Student: The target is a bacterial DUF3791 domain-containing protein: MAEEMISKERIDYTIDLLITMAVEEIAEDTGKSPKEILPEFYSSKTGKALYDEQTRLWCNGPSYIAELYMDELSKRKI

The starting antibody Fv is: VH: QVQLVESGGGLVQPGRSLRLSCAASGFTFSSYSMHWVRQVPGKGLEWVSGINPDGSSTVYADFVKGRFTIARDNAKNSLFLQMNSLRAEDTALYYCAKGRRPSRPLGGGLDVWGQGTTVTVSS VL: AIQMTQSPSSLSASVGDRVTITCRTSQTTAFFLNWYQQKPGKAPKLLIYDADYLQSGVPSRFSGSGYGTDFTLTISSLQPEDFATYFCQQDLNPPWAFGQGTKVEIK

Here is the predicted structure of the unmutated complex.
């Protein structure tokens, strides 16, 4: 019970840290501010999949997440 | 034009080894993951192995791990599959396939395939 | 390993029919689900990647949908050249896996 709850909290913390780091990499690559990127990232297919703990995408590094998102963007018209 | 050409298939006895090659042209080979996929005639597709763009990461299907080794030579635009301890159930058409994504992740679909090379393992 | 189950295993259809093929995965693959077409004696051809994106050069009558464990390939108006076997494939969690295939035949 307590150990399981701590594990979930650590996963959620890891995801939040990954988003921060990935968004910073995306900002450097695109020239946009993290402020502009963050809401778009949360609503993206990449963001949705990252928050789905069962995908285990949170086991990957921030560069992997950033590259996945940039690939998704390359297919959008907006 | 993007092209993948497999070679090195043939008839071999059980327990023997075979090395498959795949020559790539028409794209920046070193930017893409590469894969081997096999198919018994009239049956489904079976993913065998994949390797990331710089060759630093490899993954294998459970049934071939330990017997097969995937490798790439980016200077020669070539992919390889070293197949050791071959068994009758390894008999199949072996395809070389290119990952769609020009990045480190191995996923994202296989957008270019070769014609395949046939491996027959029989006494 | 993620189990991939396609339904139906085969179907008969006429030119002009709407065809729907489903793929179900034993655990979530998120959007990491691709669809391939294979004709006899030919290599597979990528149709749909990342669940719902159409590969370049693929006719717009093909579409994909789904997220998680349930995915669908739709052919809106079947053409003579669409009689083939179709495979789904997940590439989220190694080992990567293909569905068993769905054969679409002329009625």
């Amino acid at each position: 019970m307590a150990e399981e709850m701590i594990s979930k909290e650590r996963i959620d913390y890891t995801i939040d840290l990954l988003i921060t780091m990935a968004v910073e990499e995306i900002a450097e690559d695109t020239g946009k501010s993290p402020k502009e990127i963050l809401p778009e990232f949360y609503s993206s297919k990449t963001g949705k999949a990252l928050y789905d703990e069962q995908t285990r995408l949170w086991c990957n590094g921030p560069s992997y997440i950033a590259e996945l998102y940039m690939d998704e963007l390359s297919k959008r018209k907006i | 034009q993007v092209q993948l050409v497999e070679s090195g298939g043939g008839l071999v006895q059980p327990g023997r080894s075979l090395r498959l090659s795949c020559a790539a042209s028409g794209f920046t080979f070193s930017s893409y993951s590469m894969h081997w996929v096999r198919q018994v005639p009239g049956k489904g597709l079976e993913w065998v192995s994949g390797i990331n763009p710089d060759g630093s990461s490899t993954v294998y299907a459970d049934f071939v791990k330990g017997r097969f080794t995937i490798a790439r030579d980016n200077a020669k635009n070539s992919l390889f599959l070293q197949m050791n301890s071959l068994r009758a159930e390894d008999t199949a058409l072996y395809y070389c396939a290119k990952g769609r994504r020009p990045s480190r992740p191995l996923g994202g679909g296989l957008d270019v395939w070769g014609q395949g090379t046939t491996v027959t393992v029989s006494s | 390993a993620i189990q991939m189950t396609q339904s139906p295993s085969s179907l008969s259809a006429s030119v002009g029919d709407r065809v729907t093929i489903t793929c179900r995965t034993s655990q979530t693959t998120a959007f990491f689900l691709n669809w391939y077409q294979q004709k006899p004696g030919k290599a597979p051809k990528l149709l749909i990647y990342d669940a719902d994106y159409l590969q370049s050069g693929v006719p717009s009558r093909f579409s994909g949908s789904g997220y998680g464990t349930d995915f669908t390939l739709t052919i809106s108006s079947l053409q003579p050249e669409d009689f083939a076997t179709y495979f789904c494939q997940q590439d989220l969690n190694p080992p990567w896996a293909f569905g068993q295939g769905t054969k679409v035949e002329i009625k």

Where do they meet?

Tutor: On a mostly helical surface. With each chain numbered sequentially, the light chain covers target Lys45, Ala49, Thr55, Leu57, Leu68 and Lys75, while heavy CDR-H3 reaches target Tyr64 and Asp71. All structures and binding effects here are computed estimates, untested by experiment.

Student: Light Phe31 in CDR-L1 rests against target Lys45, Ala49 and Leu68. True or false: light Phe31Leu would cost some binding.

Tutor: True, a large loss is predicted. No reliable bound arrangement emerges. Leucine is also hydrophobic, so this patch may need the breadth of a ring.

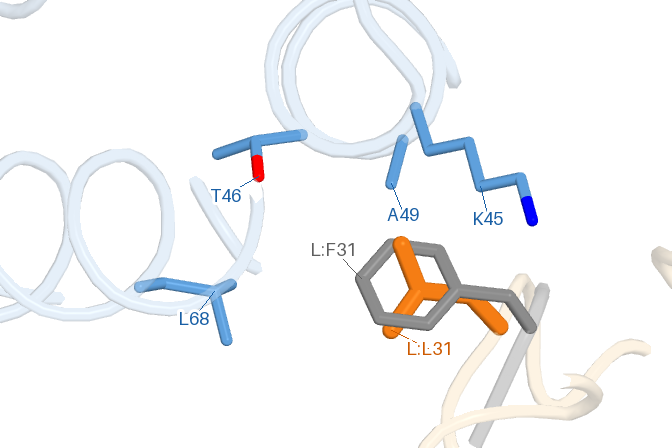
Light Phe31Leu by target Lys45, Ala49 and Leu68, with the old side chain gray, the new orange and the target's residues blue. Here and below, any dashes link polar atoms that lie close in one sampled model; the description keeps to bonds found in a majority of the models.

Student: Light Phe32 contacts target Leu57 and Leu68, and light framework Tyr49 meets target Lys75. Would light Phe32Asp + Tyr49Asp bind weaker or stronger?

Tutor: Far weaker, by prediction, with no dependable placement. A charge against two leucines is probably costly, though either swap could be responsible.

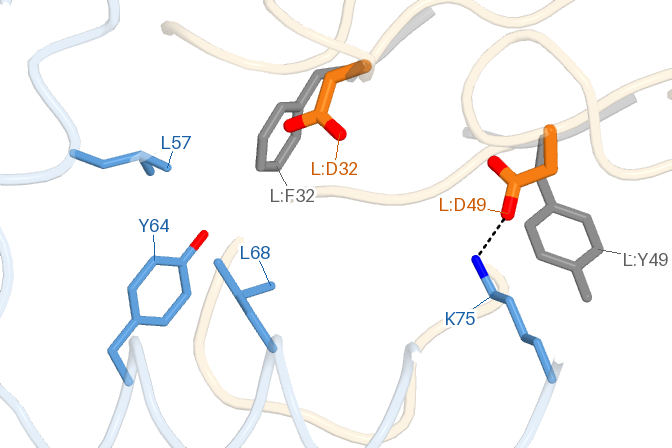
Light Phe32Asp + Tyr49Asp by target Leu57, Leu68 and Lys75.

Student: Heavy Pro53 has no stable contact, and light Phe31 covers target Lys45, Ala49 and Leu68. Should I worry about heavy Pro53Gly + light Phe31Trp?

Tutor: No, it is predicted to enhance binding and becomes the current lead. Tryptophan covers the same three residues, while the glycine makes no lasting contact. The broader ring is the likelier cause, but neither swap is isolated.

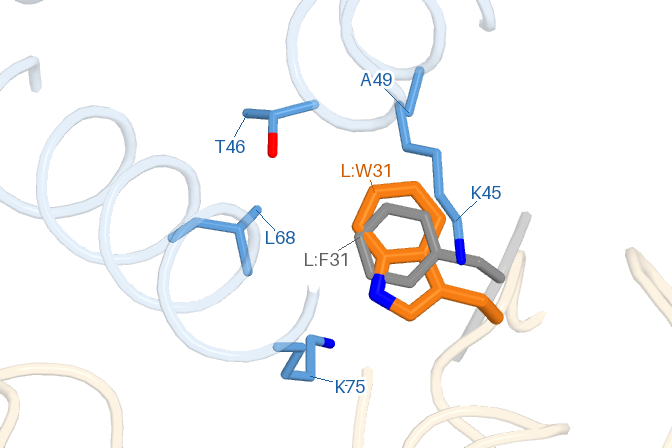
Light Phe31Trp by target Lys45, Ala49 and Leu68.

Student: Light Trp31 now covers that patch, and heavy Pro105 lies against target Tyr64 and Glu67. What does heavy Pro105Arg + light Trp31Gln do to affinity?

Tutor: It reduces predicted affinity. The arginine hydrogen-bonds to target Asn60 and touches target Tyr64, and light Asp52 gains a salt bridge to target Lys45. But the glutamine keeps only that lysine as a neighbor, so lost aromatic packing may outweigh the gains.

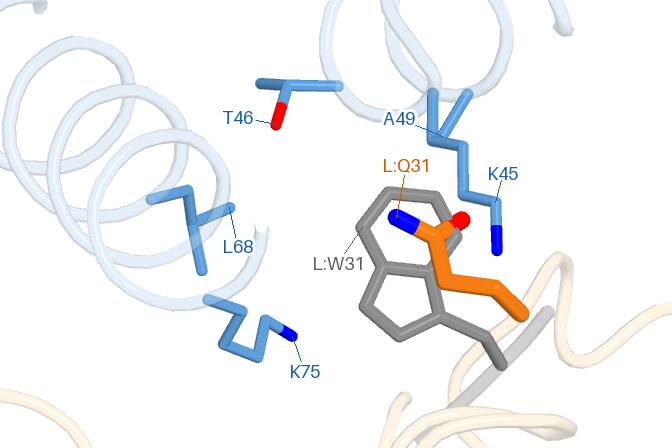
Light Trp31Gln by target Lys45, Ala49 and Leu68.

Student: Light Asn93 in CDR-L3 grazes target Thr55. Might light Asn93Asp bind more poorly?

Tutor: No, similar binding is expected, and the current lead stays. The aspartate finds no steady partner, although light Asp52 gains its bridge to target Lys45. The asparagine probably contributes little.

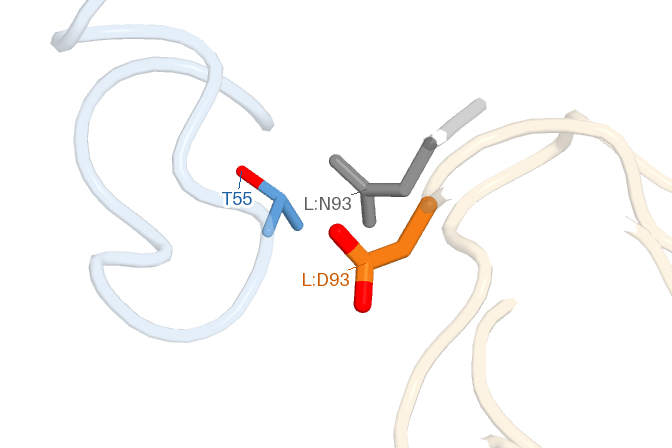
Light Asn93Asp by target Thr55.

Student: Light Tyr53 in CDR-L2 leans on target Lys75, and light Leu92 on target Thr55 and Leu57. Would you call light Tyr53Met + Leu92Phe a stronger or weaker binder?

Tutor: Much weaker in the predictions, with no convincing complex. Phenylalanine might crowd its site, the tyrosine ring might be missed, or both.

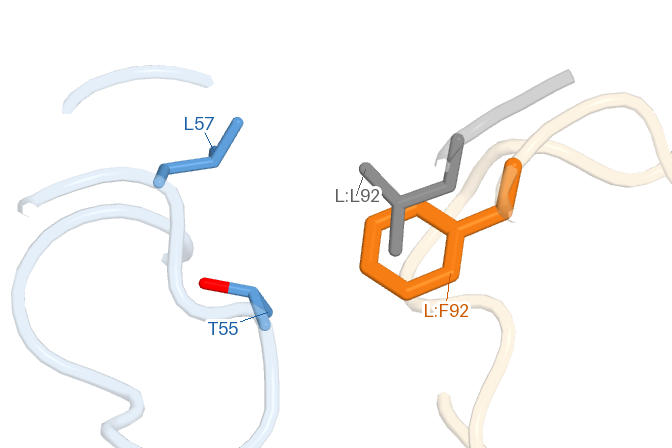
Light Leu92Phe by target Thr55 and Leu57.

Student: True or false: light Leu92Val alone, at that same contact with target Thr55 and Leu57, would cost binding.

Tutor: True, predicted binding falls. Valine still touches both, and light Thr28 gains a hydrogen bond to target Asp52. Those contacts don't explain the loss; perhaps the shorter side chain fits less snugly.

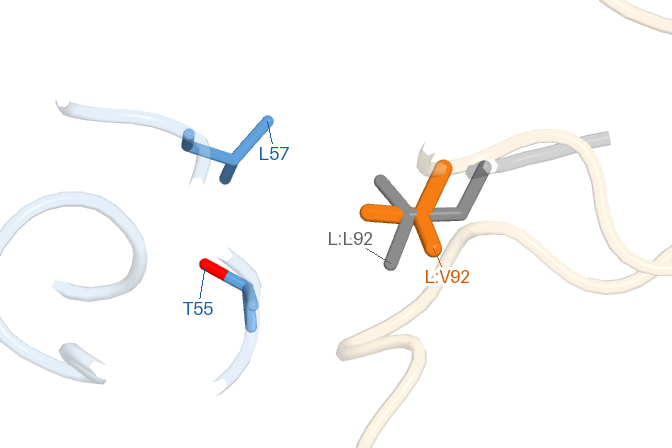
Light Leu92Val by target Thr55 and Leu57.

Student: Light Ala30 only brushes target Thr55. Would light Ala30Gln bind weaker than the current lead, or stronger?

Tutor: Far weaker is the prediction, and the antibody cannot be placed reliably. This spot may suit only something small and nonpolar.

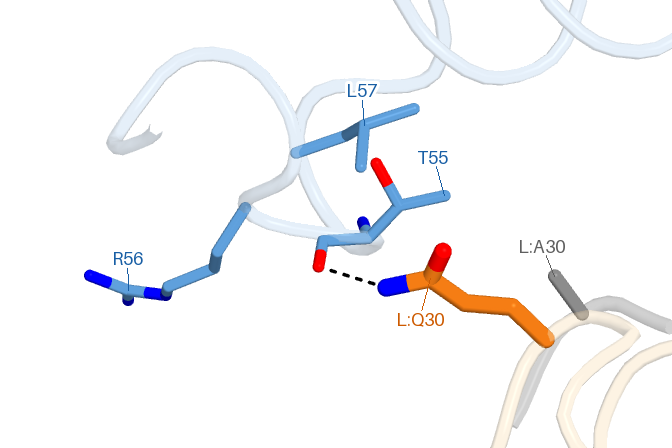
Light Ala30Gln by target Thr55, Arg56 and Leu57.

Student: Heavy Arg104 makes a backbone hydrogen bond to target Glu67, and light Asn93 skims target Thr55. I'm worried heavy Arg104Tyr + light Asn93Leu might wreck binding. Should I be?

Tutor: No, modeled binding is about the same, so the current lead stands. The tyrosine just grazes target Tyr64 and Glu67, the leucine meets target Arg56, and light Thr28 loses its packing against target Thr55. Gains and losses may cancel.

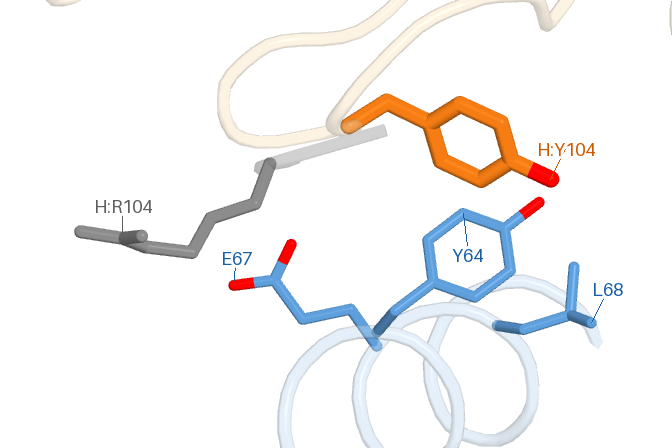
Heavy Arg104Tyr by target Tyr64 and Glu67.

Student: Heavy Arg101 lies against target Asp71 and salt-bridges it, while heavy Ser103 brushes target Glu67. What does heavy Arg101Gln + Ser103His do to affinity?

Tutor: It lowers computed affinity. Glutamine keeps the packing but loses the bridge, and histidine adds no firm contact. The missing charge pair is the likely cause, though the swaps come together.

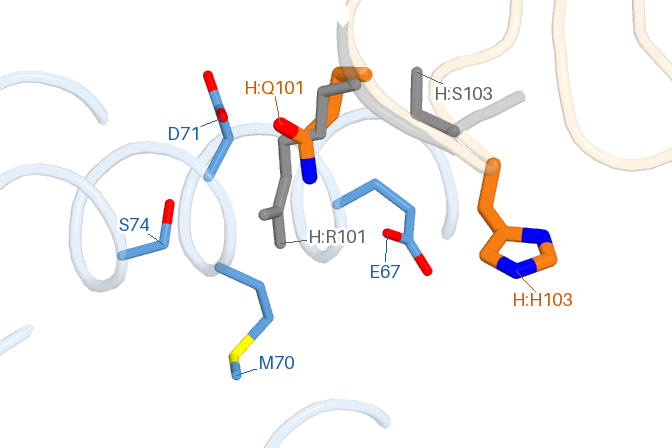
Heavy Arg101Gln + Ser103His by target Glu67 and Asp71.

Student: Heavy Pro105 sits against target Tyr64 and Glu67. Might heavy Pro105Tyr bind more poorly?

Tutor: No, better binding is expected, and this candidate becomes the current lead. Tyrosine spans target Ser63, Tyr64 and Glu67, and hydrogen-bonds to the backbone of target Tyr64. Heavy Ser103 gains a hydrogen bond to target Glu67, and light Asp52 bridges to target Lys45. A ring with a polar tip seems to suit this helix face.

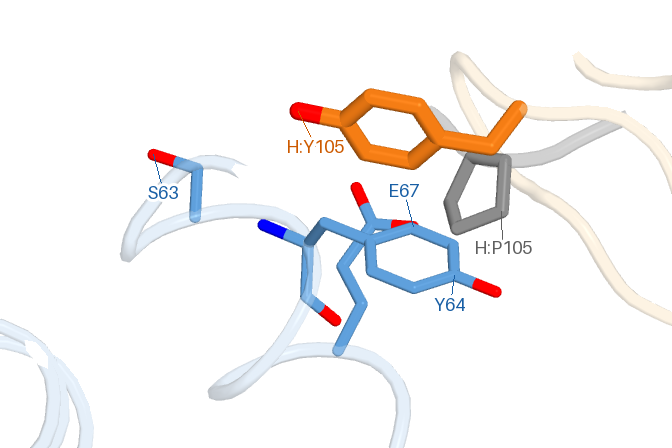
Heavy Pro105Tyr by target Ser63, Tyr64 and Glu67.

Student: Heavy Arg104 now only grazes target Glu67, while light Trp31 covers target Lys45, Thr46 and Ala49. Is heavy Arg104Trp + light Trp31Gln a stronger or weaker binder?

Tutor: Much weaker, as modeled, with no trustworthy arrangement. Both candidates carrying this glutamine lose ground, which points to the missing light-chain ring, although the bulky heavy-chain swap may contribute.

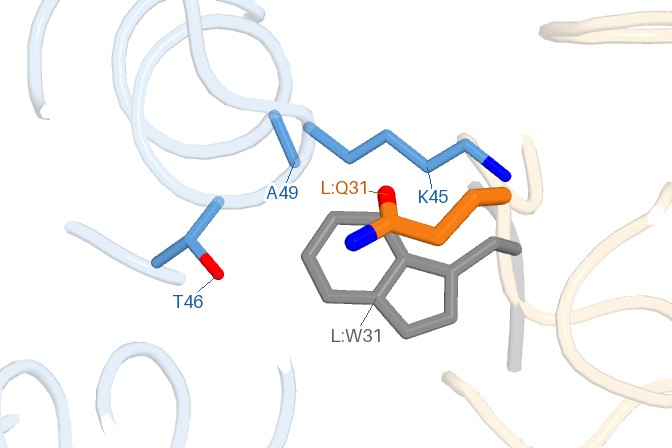
Light Trp31Gln by target Lys45, Thr46 and Ala49.

Student: Heavy Arg104 has that same glancing contact, and light Tyr49 rests on target Lys75. True or false: heavy Arg104Lys + light Tyr49Asn would cost binding.

Tutor: False, it gains predicted binding, and both swaps enter the current lead. The lysine makes a backbone hydrogen bond to target Glu67, the asparagine hydrogen-bonds to target Lys75, and light Tyr67 settles against target Asp52. Better polar pairing may explain it, but neither swap can take sole credit.

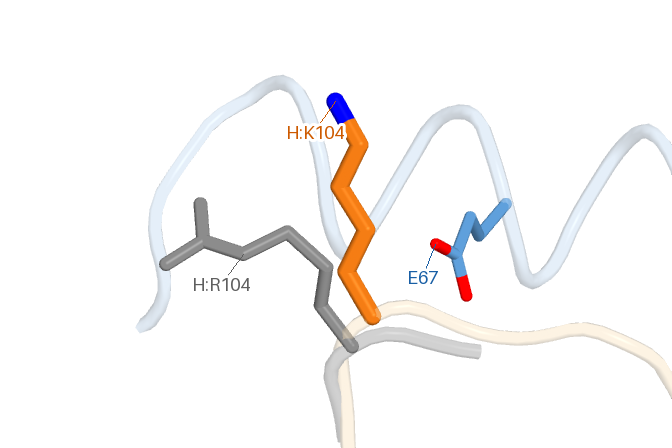
Heavy Arg104Lys by target Glu67.

Student: Light Ala30 still just reaches target Thr55. Would light Ala30Ser bind weaker or stronger?

Tutor: Far weaker, according to the predictions. Serine brushes target Ala49 and Thr55, and light Tyr67 loses its packing on target Asp52. That hardly explains so large a drop, but as with glutamine, extra size or polarity may disturb the loop.

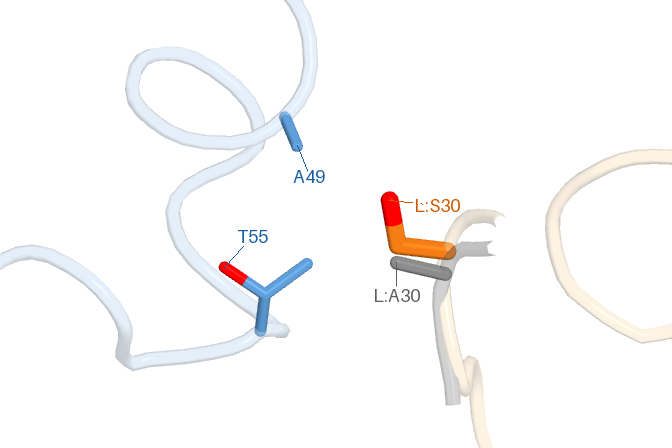
Light Ala30Ser by target Ala49 and Thr55.

Student: Heavy Arg100 bridges to target Asp71 but sits near the like-charged target Lys75. Heavy Lys104 has its backbone bond to target Glu67. Should I worry about heavy Arg100Asp + Lys104Asn?

Tutor: Yes, binding is predicted to worsen. The aspartate pairs with target Lys75 instead, and the asparagine scarcely reaches target Glu67. Bridges from heavy Arg101 to target Glu67 and light Asp52 to target Lys45 also vanish. Relieving one repulsion apparently cannot repay those losses.

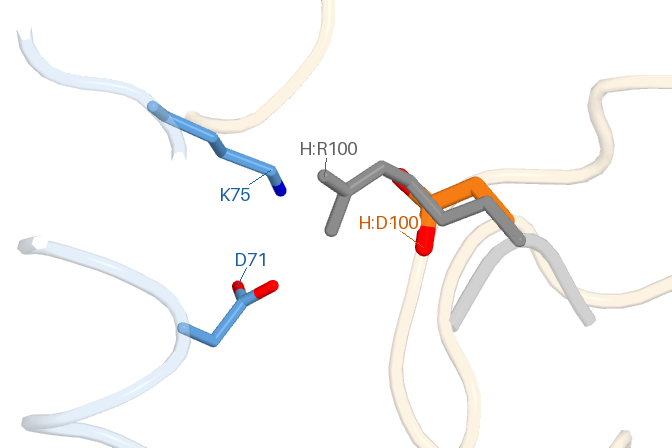
Heavy Arg100Asp by target Asp71 and Lys75.

Student: Heavy Ser33 in CDR-H1 and heavy Asp54 in CDR-H2 have no lasting target contact. Might heavy Ser33Asp + Asp54Gly bind more poorly?

Tutor: No, comparable binding is expected, and the current lead is kept. Neither new residue engages the target, so both probably lie outside the interface.

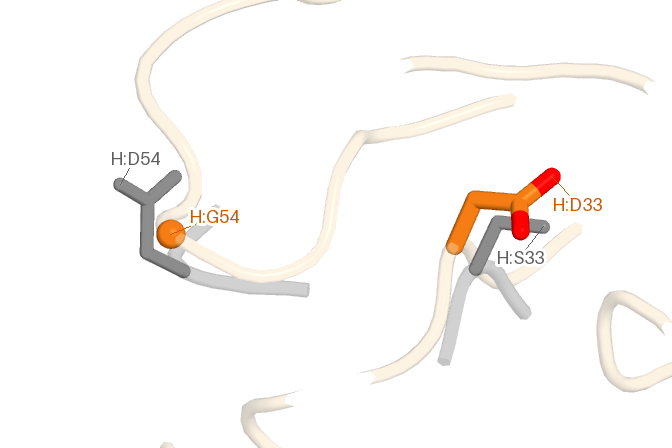
Heavy Ser33Asp + Asp54Gly, with no target residue near enough to draw.

Student: Heavy Arg100 pairs with target Asp71, and heavy Ser103 hydrogen-bonds to target Glu67. Would you call heavy Arg100Tyr + Ser103Arg stronger or weaker?

Tutor: Weaker, by prediction. The new arginine bridges to target Glu67, but the tyrosine gives up target Asp71 and merely brushes target Lys75. Heavy Arg101 loses its bridge to target Glu67 and nears target Lys75, heavy Tyr105 loses some packing, and light Asp52 loses its bridge. The new arginine may simply displace existing partners.

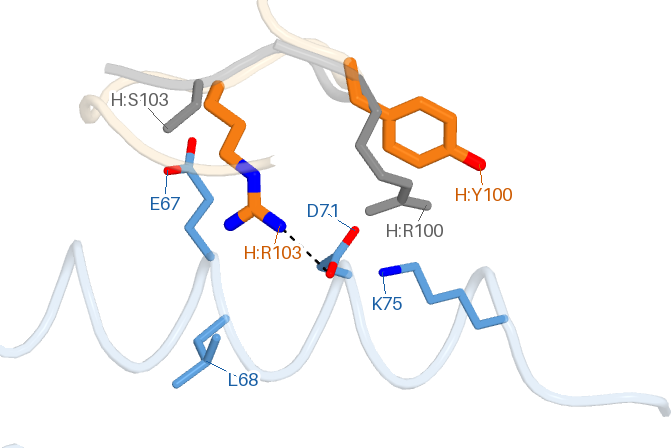
Heavy Arg100Tyr + Ser103Arg by target Glu67, Asp71 and Lys75.

Student: Heavy Lys104 bonds to target Glu67, and light Tyr53 lies against target Lys75. True or false: heavy Lys104Arg + light Tyr53Gly would cost binding.

Tutor: True, the predicted loss is large. Glycine makes no steady contact, and arginine only grazes target Glu67. Heavy Arg101 loses its bridge to that glutamate, and light Asn49 its bond to target Lys75. Earlier leads tolerate this arginine, so the missing ring is the likelier cause.

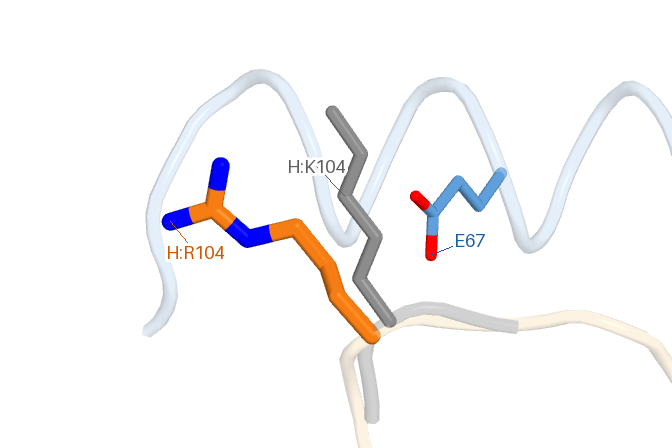
Heavy Lys104Arg by target Glu67.

Student: Which candidate is best overall?

Tutor: The one carrying heavy Pro53Gly + Arg104Lys + Pro105Tyr and light Phe31Trp + Tyr49Asn. It is predicted to bind far better than the start, with moderate confidence in its interface.

Its sequence is: VH: QVQLVESGGGLVQPGRSLRLSCAASGFTFSSYSMHWVRQVPGKGLEWVSGINGDGSSTVYADFVKGRFTIARDNAKNSLFLQMNSLRAEDTALYYCAKGRRPSKYLGGGLDVWGQGTTVTVSS VL: AIQMTQSPSSLSASVGDRVTITCRTSQTTAWFLNWYQQKPGKAPKLLINDADYLQSGVPSRFSGSGYGTDFTLTISSLQPEDFATYFCQQDLNPPWAFGQGTKVEIK

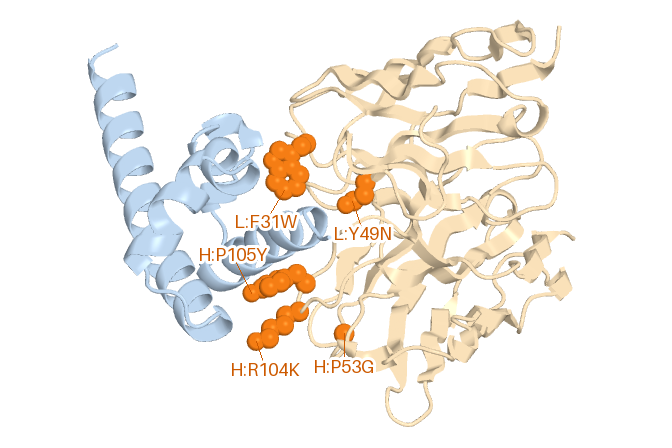
The whole final complex, with the target pale blue, the binder pale orange and side chains that differ from the start as orange spheres.

Student: So what does this target want from a binder?

Tutor: The predictions favor broad rings against its helices: light Trp31 on target Lys45 and Ala49, and heavy Tyr105 along target Ser63, Tyr64 and Glu67, the only gain traced to a single swap. They favor keeping hydrophobic light Phe32 and Leu92 around target Leu57, and positive heavy Arg100 and Arg101 facing the acidic patch of target Glu67 and Asp71, supported by hydrogen bonds from heavy Ser103 and Lys104. Target Lys75 appears best served by a ring, an amide and an acid, from light Tyr53, Asn49 and Asp50, while light Asp52 pairs with target Lys45.

They disfavor making light Ala30 larger or polar, shortening light Leu92, and candidates that remove the rings at light positions 31, 32 or 53 or give up the salt bridges to target Asp71.